A minibinder against a Panacea domain

A tyrosine in a surface loop, with a second tyrosine beside it, marked the site on this target, an antitoxin SocA-like Panacea domain-containing protein from Thermoanaerobacterales. Every structure and outcome here reflects a computed view of the interface, not a laboratory measurement.

Target: MSDTLKEYANIIELLNIAGEIDGRKKIQKIVYILKNLGVNFVENFYFHYYGPYSDTLTIELEELKMMNIIEEEKNDNGLFPKYKYKLKKEIDIQHNLDKYKDLIEELNNQKSRFLELVSTIIYFEHEGYPRDKIVNKIKIVKSDKNYTDEEIDSAFNFLKVIHDEYGFDTI

Starting binder, 79 residues: SAEKLKLTDDEIREQIIKRAPVPFTDEQIDDMVKLYNLIIRLIDAGYLPEVEKSYKSPADMVDDIIEDKLDELHEEEDN

Modelled complex:
């Protein structure tokens, strides 16, 4: 990695592993989840209604776009604009995230709906709530999404499997 | 309290139309107005104290709602 790109190294490596990430909110959720599982991302997050948001990550993505290192493709061929992030250049990539390759690919294969649910669970766990209270909070505050018990159970199991496999410290 | 975020339905609709990157249908705009008001009611009922702090203005909340709507529509197209 060139010295000018070292501060963006984890974002560049994330996009190299993922190939492309569909959606402006999806990349926010993926970085948030990785960070809170213990991967060394430095971006600071606060929570919007629909999930985590980092001003720092947004700025970094805009800077990488202006440097012509990544692109944010707007696809207007459908009924609505579709945004994708991907690397625009072949560059010398660091390998700090190699052990998380399968996790990154799995996160990127999930729908935004599932990642929102996982992010919300992580947020409430960080606030110290036990599972039964988190389930009730999700049903109230995310009522517009109509998450089923099966979806909520799947998100908790996803986190348990990741914790067991990677040995991440939970909050 | 959500006082700094409170708008009338017409004001919410105006913000959505002004800030939308595409011309949403009337049904889509109506759904977003309903969602805006749901979030306000949840904040007022004490369910969303961290969300209340995260939005600086109605425009911030409208932008968040619009982007979520676009994500939803993208996922429907892919199915």
């Amino acid at each position: 990695m060139s010295d000018t790109l070292k501060e963006y190294a984890n974002i560049i490596e994330l996009l190299n592993i993922a190939g492309e990430i569909d959606g402006r909110k999806k990349i926010q959720k993926i970085v948030y989840i990785l960070k809170n599982l213990g991967v060394n991302f430095v971006e600071n997050f606060y929570f919007h209604y629909y999930g985590p948001y980092s001003d720092t990550l947004t700025i970094e993505l805009e800077e990488l776009k202006m440097m012509n290192i990544i692109e944010e493709e707007k696809n207007d061929n459908g009924l609505f604009p579709k945004y994708k992030y991907k690397l625009k250049k072949e560059i010398d990539i660091q390998h700090n995230l190699d052990k998380y390759k399968d996790l990154i690919e799995e996160l990127n294969n999930q729908k935004s709906r599932f990642l929102e649910l996982v992010s919300t669970i992580i947020y409430f766990e960080h606030e110290g709530y036990p599972r039964d209270k988190i389930v009730n909070k999700i049903k109230i505050v995310k009522s517009d999404k109509n998450y089923t018990d099966e979806e909520i159970d799947s998100a908790f199991n996803f986190l348990k499997v990741i914790h067991d496999e990677y040995g991440f410290d939970t909050i | 309290s959500a006082e700094k975020l409170k708008l009338t339905d017409d004001e919410i609709r105006e913000q959505i139309i002004k800030r939308a990157p595409v011309p949403f249908t009337d049904e889509q705009i109506d759904d977003m107005v309903k969602l805006y008001n749901l979030i306000i009611r949840l904040i007022d009922a004490g369910y969303l104290p961290e969300v209340e702090k995260s939005y600086k203005s109605p425009a911030d909340m409208v932008d968040d709602i619009i982007e979520d709507k676009l994500d939803e529509l993208h996922e429907e197209e892919d199915n």

Each candidate made its swaps in the current lead, initially the starting binder. Swapped residues belong to the binder, and the partners they touch belong to the target.

The first candidate put methionine in place of Ile39 and phenylalanine in place of both Ile65 and His74. The isoleucines had rested on the target's Tyr49 and Tyr50 respectively, and the histidine on its Phe80, Pro81 and Lys82. Predicted binding was weaker than for the current lead. No reliable pose emerged, leaving the cause unclear.

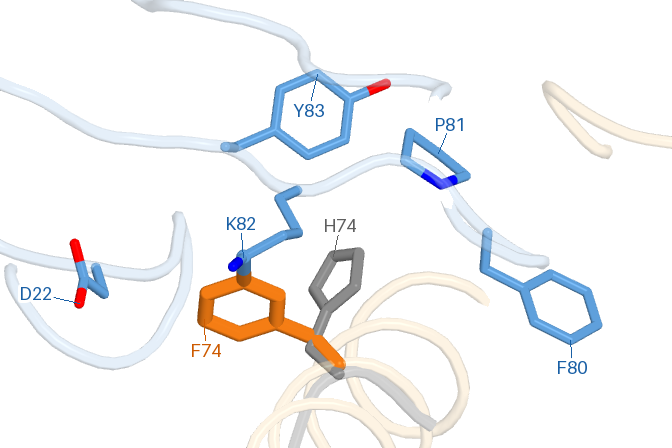
Phenylalanine in place of His74 near the target's Phe80, Pro81 and Lys82, with the old side chain gray, the new orange and target residues blue. In every panel, a dashed line is a polar contact in that particular model; only those that persist from model to model count as bonds in the text.

Next came phenylalanine in place of Val22, which lay against the target's Phe80 and Pro81, and glutamate in place of Asp60, which had no steady partner. The pair helped predicted binding and became the current lead. Phe22 kept both partners, perhaps covering their rings more fully, while Glu60 remained free; neither swap was tested alone.

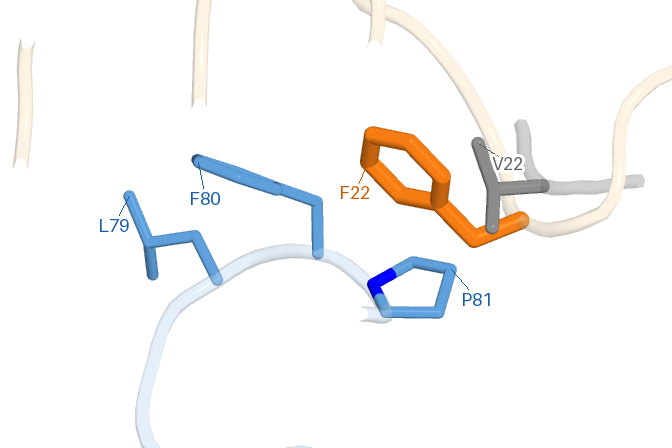
Phenylalanine in place of Val22, with the target's Leu79, Phe80 and Pro81.

Another candidate had proline in place of Tyr55, asparagine in place of Asp64 and glutamine in place of Glu75. The originals touched the target's His48, its Lys25 and Tyr50, and its Lys111 and Ser112, respectively. The modelled association deteriorated. Pro55 only grazed the target, Asn64 lacked the salt bridge to Lys25, and Gln75 left Ser112; any of these losses could have mattered.

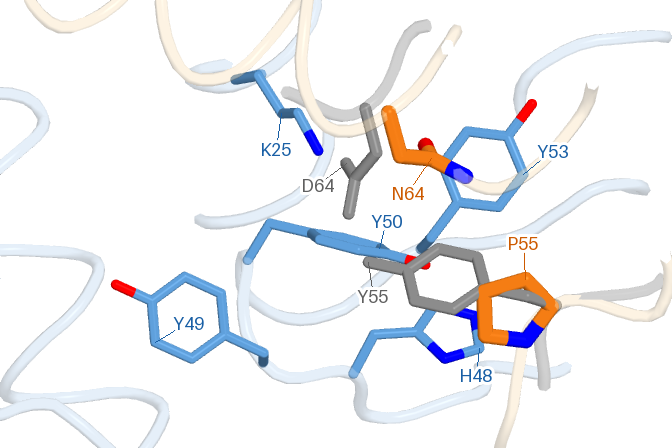
Asparagine in place of Asp64 and proline in place of Tyr55, with the target's Lys25, His48 and Tyr50.

Phenylalanine in place of Ile39, on the target's Tyr49, came with serine in place of Leu70 and asparagine in place of Leu73, which brushed and pressed on its Phe80, respectively. A large loss in affinity was predicted. No dependable pose was found, though crowding at one site or lost hydrophobic cover at the other was plausible.

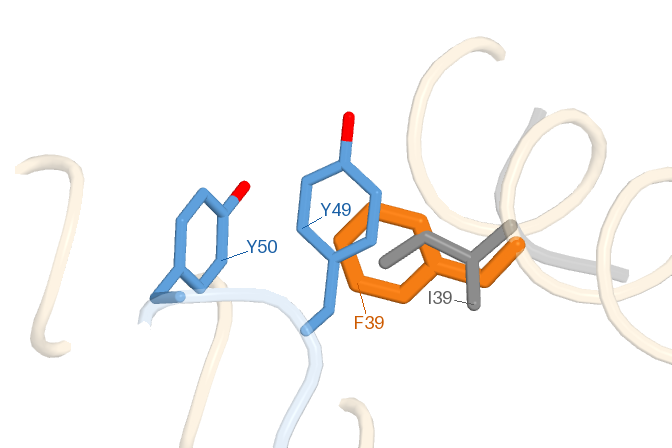
Phenylalanine in place of Ile39, with the target's Tyr49 and Tyr50.

Lysine in place of Leu42, which sat on the target's Val141, was paired with asparagine in place of Asp68, which touched its Tyr50 and bridged to Lys145 close to the acidic Glu116. This left a stronger predicted binder, which became the current lead. Lys42 formed a salt bridge with the target's Asp144 and hydrogen bonds to Tyr49, Ser143 and the backbone of Ile140 and Val141, a helix end whose carbonyls would suit a positive charge. Neutral Asn68 hydrogen-bonded to Lys145 without repelling Glu116, and the binder's Glu72 took over the salt bridge. Either swap might have supplied the gain.

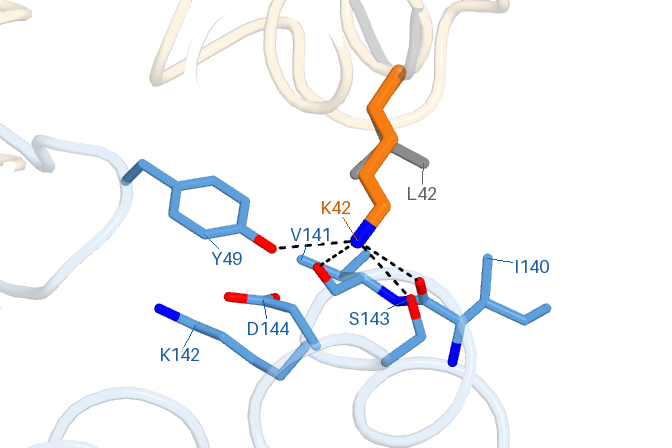
Lysine in place of Leu42, with the target's Tyr49, Ile140, Val141, Ser143 and Asp144.

Glutamine then stood in place of both Lys56 and Glu67, which formed salt bridges with the target's Asp55 and Arg24 respectively. Binding, as computed, was sharply reduced. Neither glutamine found a steady partner, suggesting that at least one charge pair mattered.

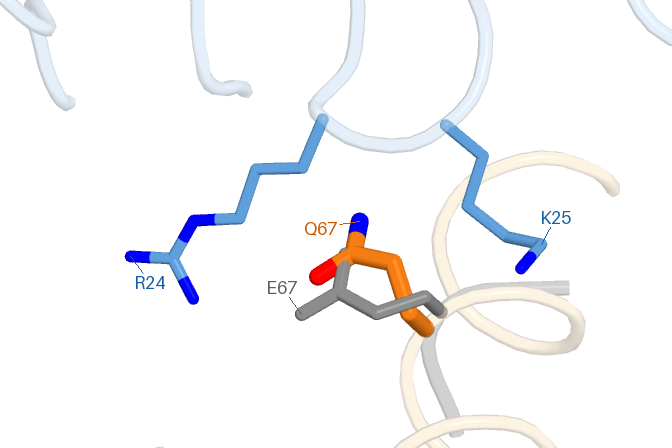
Glutamine in place of Glu67, with the target's Arg24 and Lys25.

One candidate took phenylalanine in place of Pro21, which touched the target's Pro81, and histidine in place of Asp64, which bridged to its Lys25 and hydrogen-bonded to the backbone of Tyr49 and Tyr50. Predicted binding strength fell far below the current lead's. Phe21 made no lasting contact, and His64 settled against the target's His48 and Tyr53, apparently a poor exchange for the carboxylate's bonds.

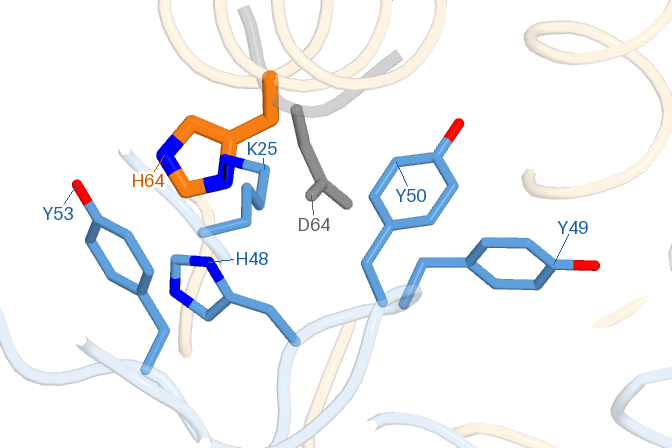
Histidine in place of Asp64, with the target's Lys25, His48, Tyr50 and Tyr53.

Aspartate in place of Glu60, now resting on the target's His48, accompanied valine in place of Glu77, on its Phe80. These swaps badly hurt predicted binding. Val77 kept its partner, but the shorter Asp60 lost His48, and the binder's Lys42 lost its bonds to Tyr49 and Ser143. The interface may have shifted beyond the swapped sites.

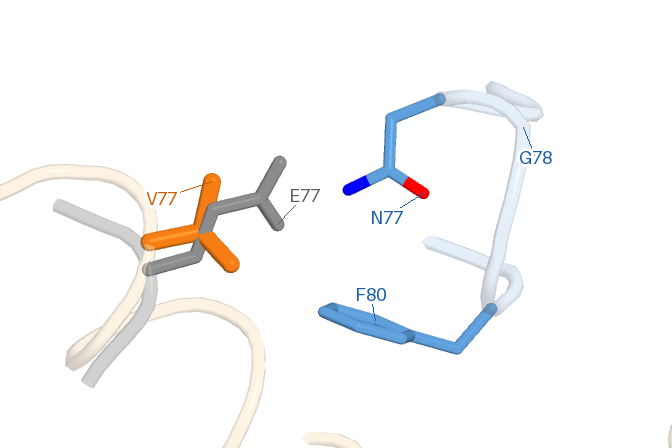
Valine in place of Glu77, with the target's Asn77 and Phe80.

Isoleucine in place of Leu38, valine in place of Ile65 and arginine in place of Leu73 followed. The first two originals only brushed the target's Asp144 and Tyr50, while the third lay on its Phe80. The modelled association deteriorated greatly. All three partners remained, with Ile38 closer to Asp144, so the direct contacts explained little, although the binder's Lys42 again lost hydrogen bonds.

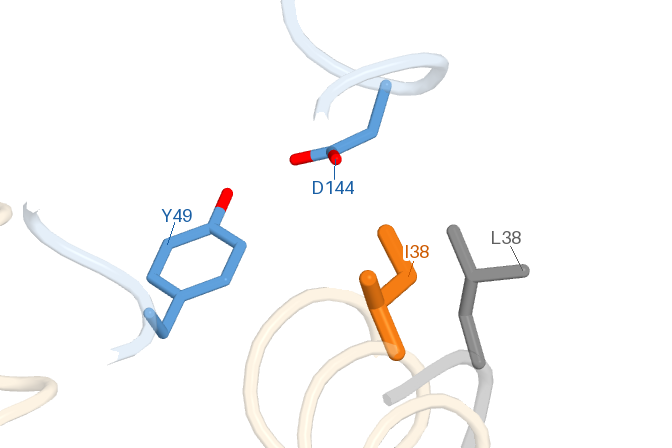
Isoleucine in place of Leu38, with the target's Tyr49 and Asp144.

Serine in place of Glu75, which held the target's Lys111 and Ser112, was combined with tyrosine in place of Glu77, on its Phe80. The binder was predicted to lose much affinity. Without a trustworthy pose, the loss could not be traced to either swap.

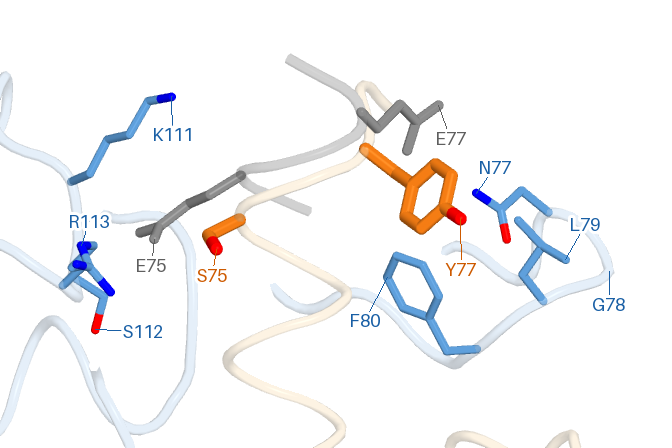
Tyrosine in place of Glu77 and serine in place of Glu75, with the target's Phe80, Lys111 and Ser112.

Leucine in place of Lys42, the hub of the bonds around the target's Asp144, came with tyrosine in place of Glu60, on its His48. The result was a weaker predicted binder. Leu42 merely rested on the target's Val141, and Tyr60 had no steady partner. This was consistent with a need for lysine's polar network, without isolating it.

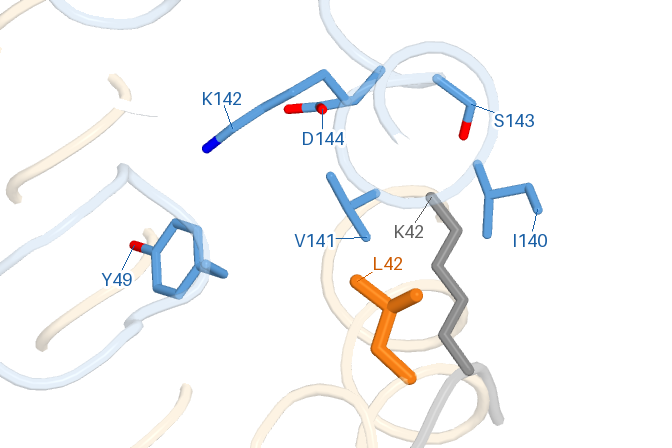
Leucine in place of Lys42, with the target's Tyr49, Val141, Ser143 and Asp144.

A further candidate had lysine in place of Leu38, which grazed the target's Asp144, and glutamine in place of Leu73, on its Phe80. Expected binding was greatly reduced. Gln73 stayed on Phe80 and Lys38 gained a salt bridge to Asp144, but the binder's Lys42 lost its bond to Tyr49. Two lysines may have competed at one site, or a polar side chain may have covered Phe80 poorly.

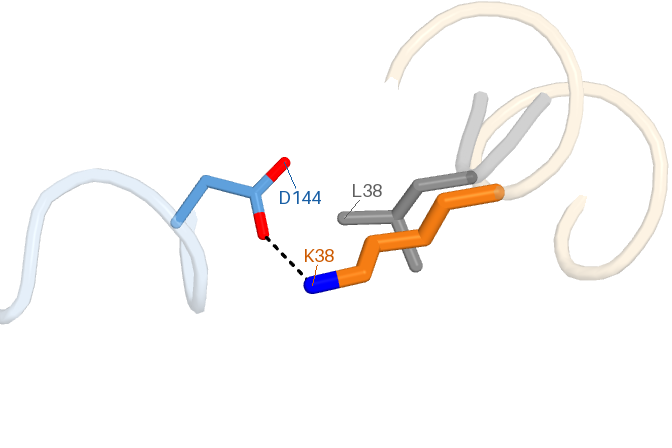
Lysine in place of Leu38, with the target's Asp144.

Leucine in place of Ile39 and phenylalanine in place of Val51, both on the target's Tyr49, joined tyrosine in place of Asn68, which touched its Tyr50 and Lys145. Predicted binding strength was far lower than for the current lead. All three kept or widened their contacts, yet the binder's Glu72 lost its bridge to Lys145 and Glu60 left His48. Added bulk may have displaced these neighbours.

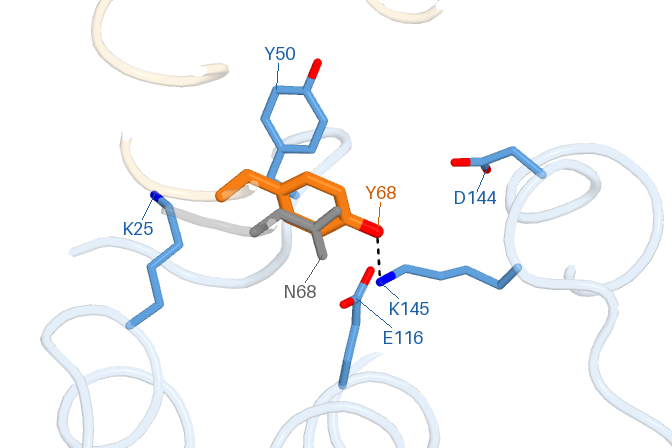
Tyrosine in place of Asn68, with the target's Tyr50, Glu116 and Lys145.

Leucine in place of Asp64, the partner of the target's Lys25 and tyrosine loop, was tried with glutamine in place of His74, which touched its Phe80, Pro81 and Lys82. The pair severely hurt modelled binding. Leu64 retained only His48, and Gln74 only Lys82. Like the other replacements of Asp64, leucine forfeited the salt bridge, a likely contributor.

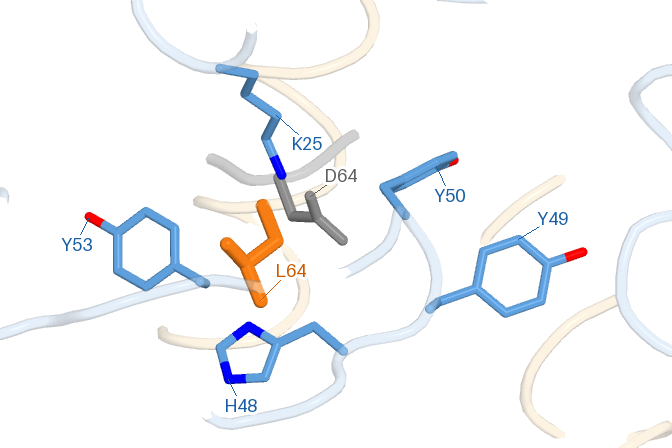
Leucine in place of Asp64, with the target's Lys25, His48, Tyr49 and Tyr50.

Aspartate in place of Ile39, histidine in place of Leu70 and leucine in place of Glu77 altered contacts with the target's Tyr49, Pro81 and Phe80 respectively. The predicted association deteriorated steeply. No convincing pose was obtained; burying a charge against Tyr49 was one possible cost.

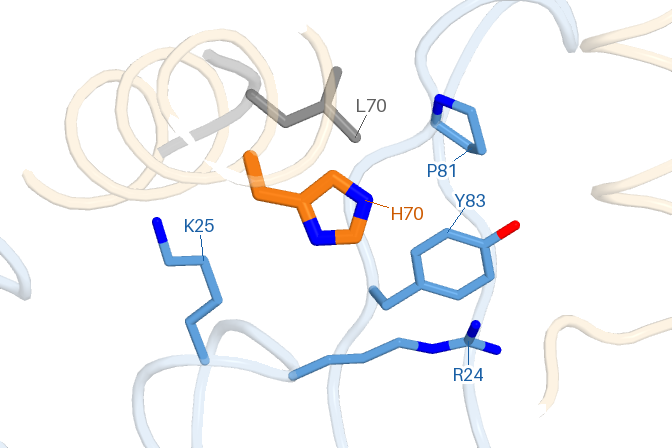
Histidine in place of Leu70, with the target's Pro81 and Tyr83.

Next were leucine in place of Lys56, glutamine in place of Asn68 and isoleucine in place of Leu70, whose partners included the target's Asp55, Lys145 and Pro81 respectively. A large drop in affinity was computed. Leu56 lost the salt bridge, Gln68 kept Tyr50 but lost the bond to Lys145, and Ile70 only skimmed the target, so several losses probably added up.

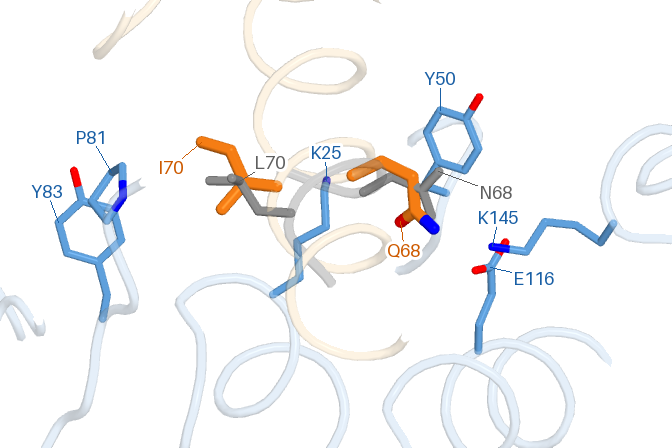
Glutamine in place of Asn68 and isoleucine in place of Leu70, with the target's Tyr50, Pro81 and Lys145.

Tyrosine in place of Lys4, which had no steady partner, came with asparagine in place of His74, on the target's Phe80 to Lys82 stretch, and aspartate in place of Glu75, on its Lys111 and Ser112. These swaps left a stronger predicted binder, the new current lead. Tyr4 stayed free and Asn74 made only slight contact, but Asp75 hydrogen-bonded to the backbone of both Ser112 and Arg113, and the binder's Asp71 gained a bridge to Lys29. A short carboxylate may have suited the start of that target helix, though the credit could not be divided.

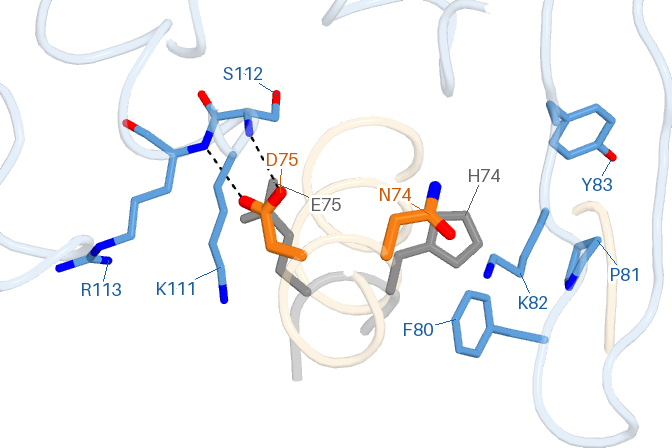
Aspartate in place of Glu75 and asparagine in place of His74, with the target's Phe80, Lys82, Ser112 and Arg113.

Leucine in place of Lys42, aspartate in place of Asn68 and histidine in place of Asn74 restored three starting residues. The outgoing ones held the target's Asp144 region, bonded to its Lys145 and brushed its Phe80 and Lys82, respectively. Predicted binding was greatly reduced. His74 touched the target's Asp22 and Lys82, Leu42 lost the polar network, and Asp68 regained its bridge but again faced Glu116. The last two changes plausibly undid the earlier gain.

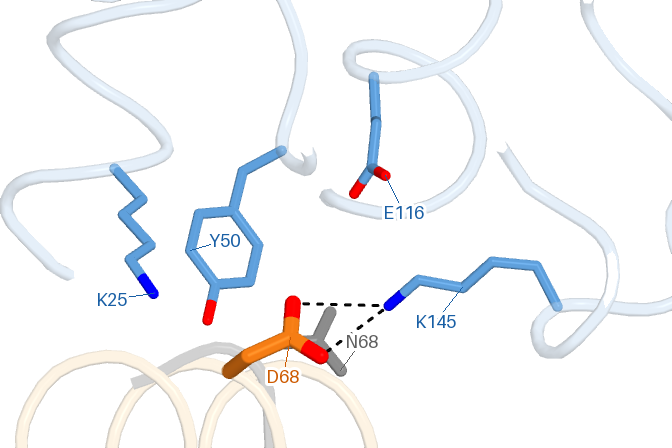
Aspartate in place of Asn68, with the target's Tyr50, Glu116 and Lys145.

The best design overall carried Tyr4, Phe22, Lys42, Glu60, Asn68, Asn74 and Asp75. It had a confidently modelled interface and was predicted to bind far better than the start.

Final binder: SAEYLKLTDDEIREQIIKRAPFPFTDEQIDDMVKLYNLIIRKIDAGYLPEVEKSYKSPAEMVDDIIENKLDELNDEEDN

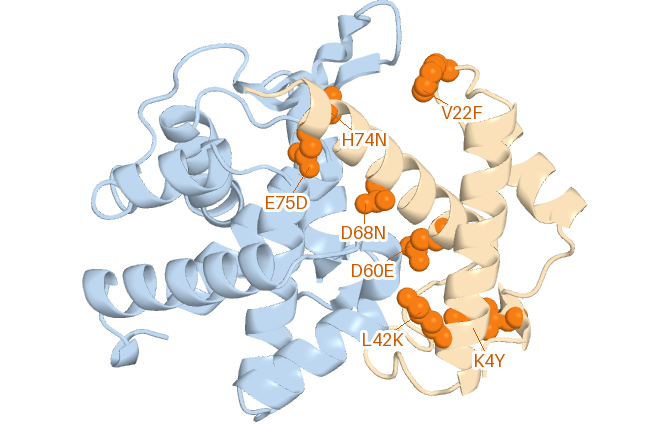
The final complex, with the target pale blue, the binder pale orange and side chains differing from the start as orange spheres.

Since swaps came in groups, each preference remains an inference. The predictions favored compact hydrophobic residues at binder positions 39, 51 and 65 against the target's Tyr49 and Tyr50, with the binder's Tyr55 and Glu60 on His48. Around the target's Phe80 and Pro81, they favored phenylalanine at binder position 22, proline at 21 and leucines at 70 and 73.

Among polar positions, they favored lysine at 42 for the target's Asp144 and nearby backbone, aspartate at 64 for Lys25, neutral asparagine at 68 between Lys145 and Glu116, and aspartate at 75 for the backbone of Ser112 and Arg113. The binder's Lys56 and Glu67 were best left paired with the target's Asp55 and Arg24. The predictions discouraged removing those charges, adding bulk around the two tyrosines, placing an acid beside the target's Glu116, or bringing a second lysine to its Asp144.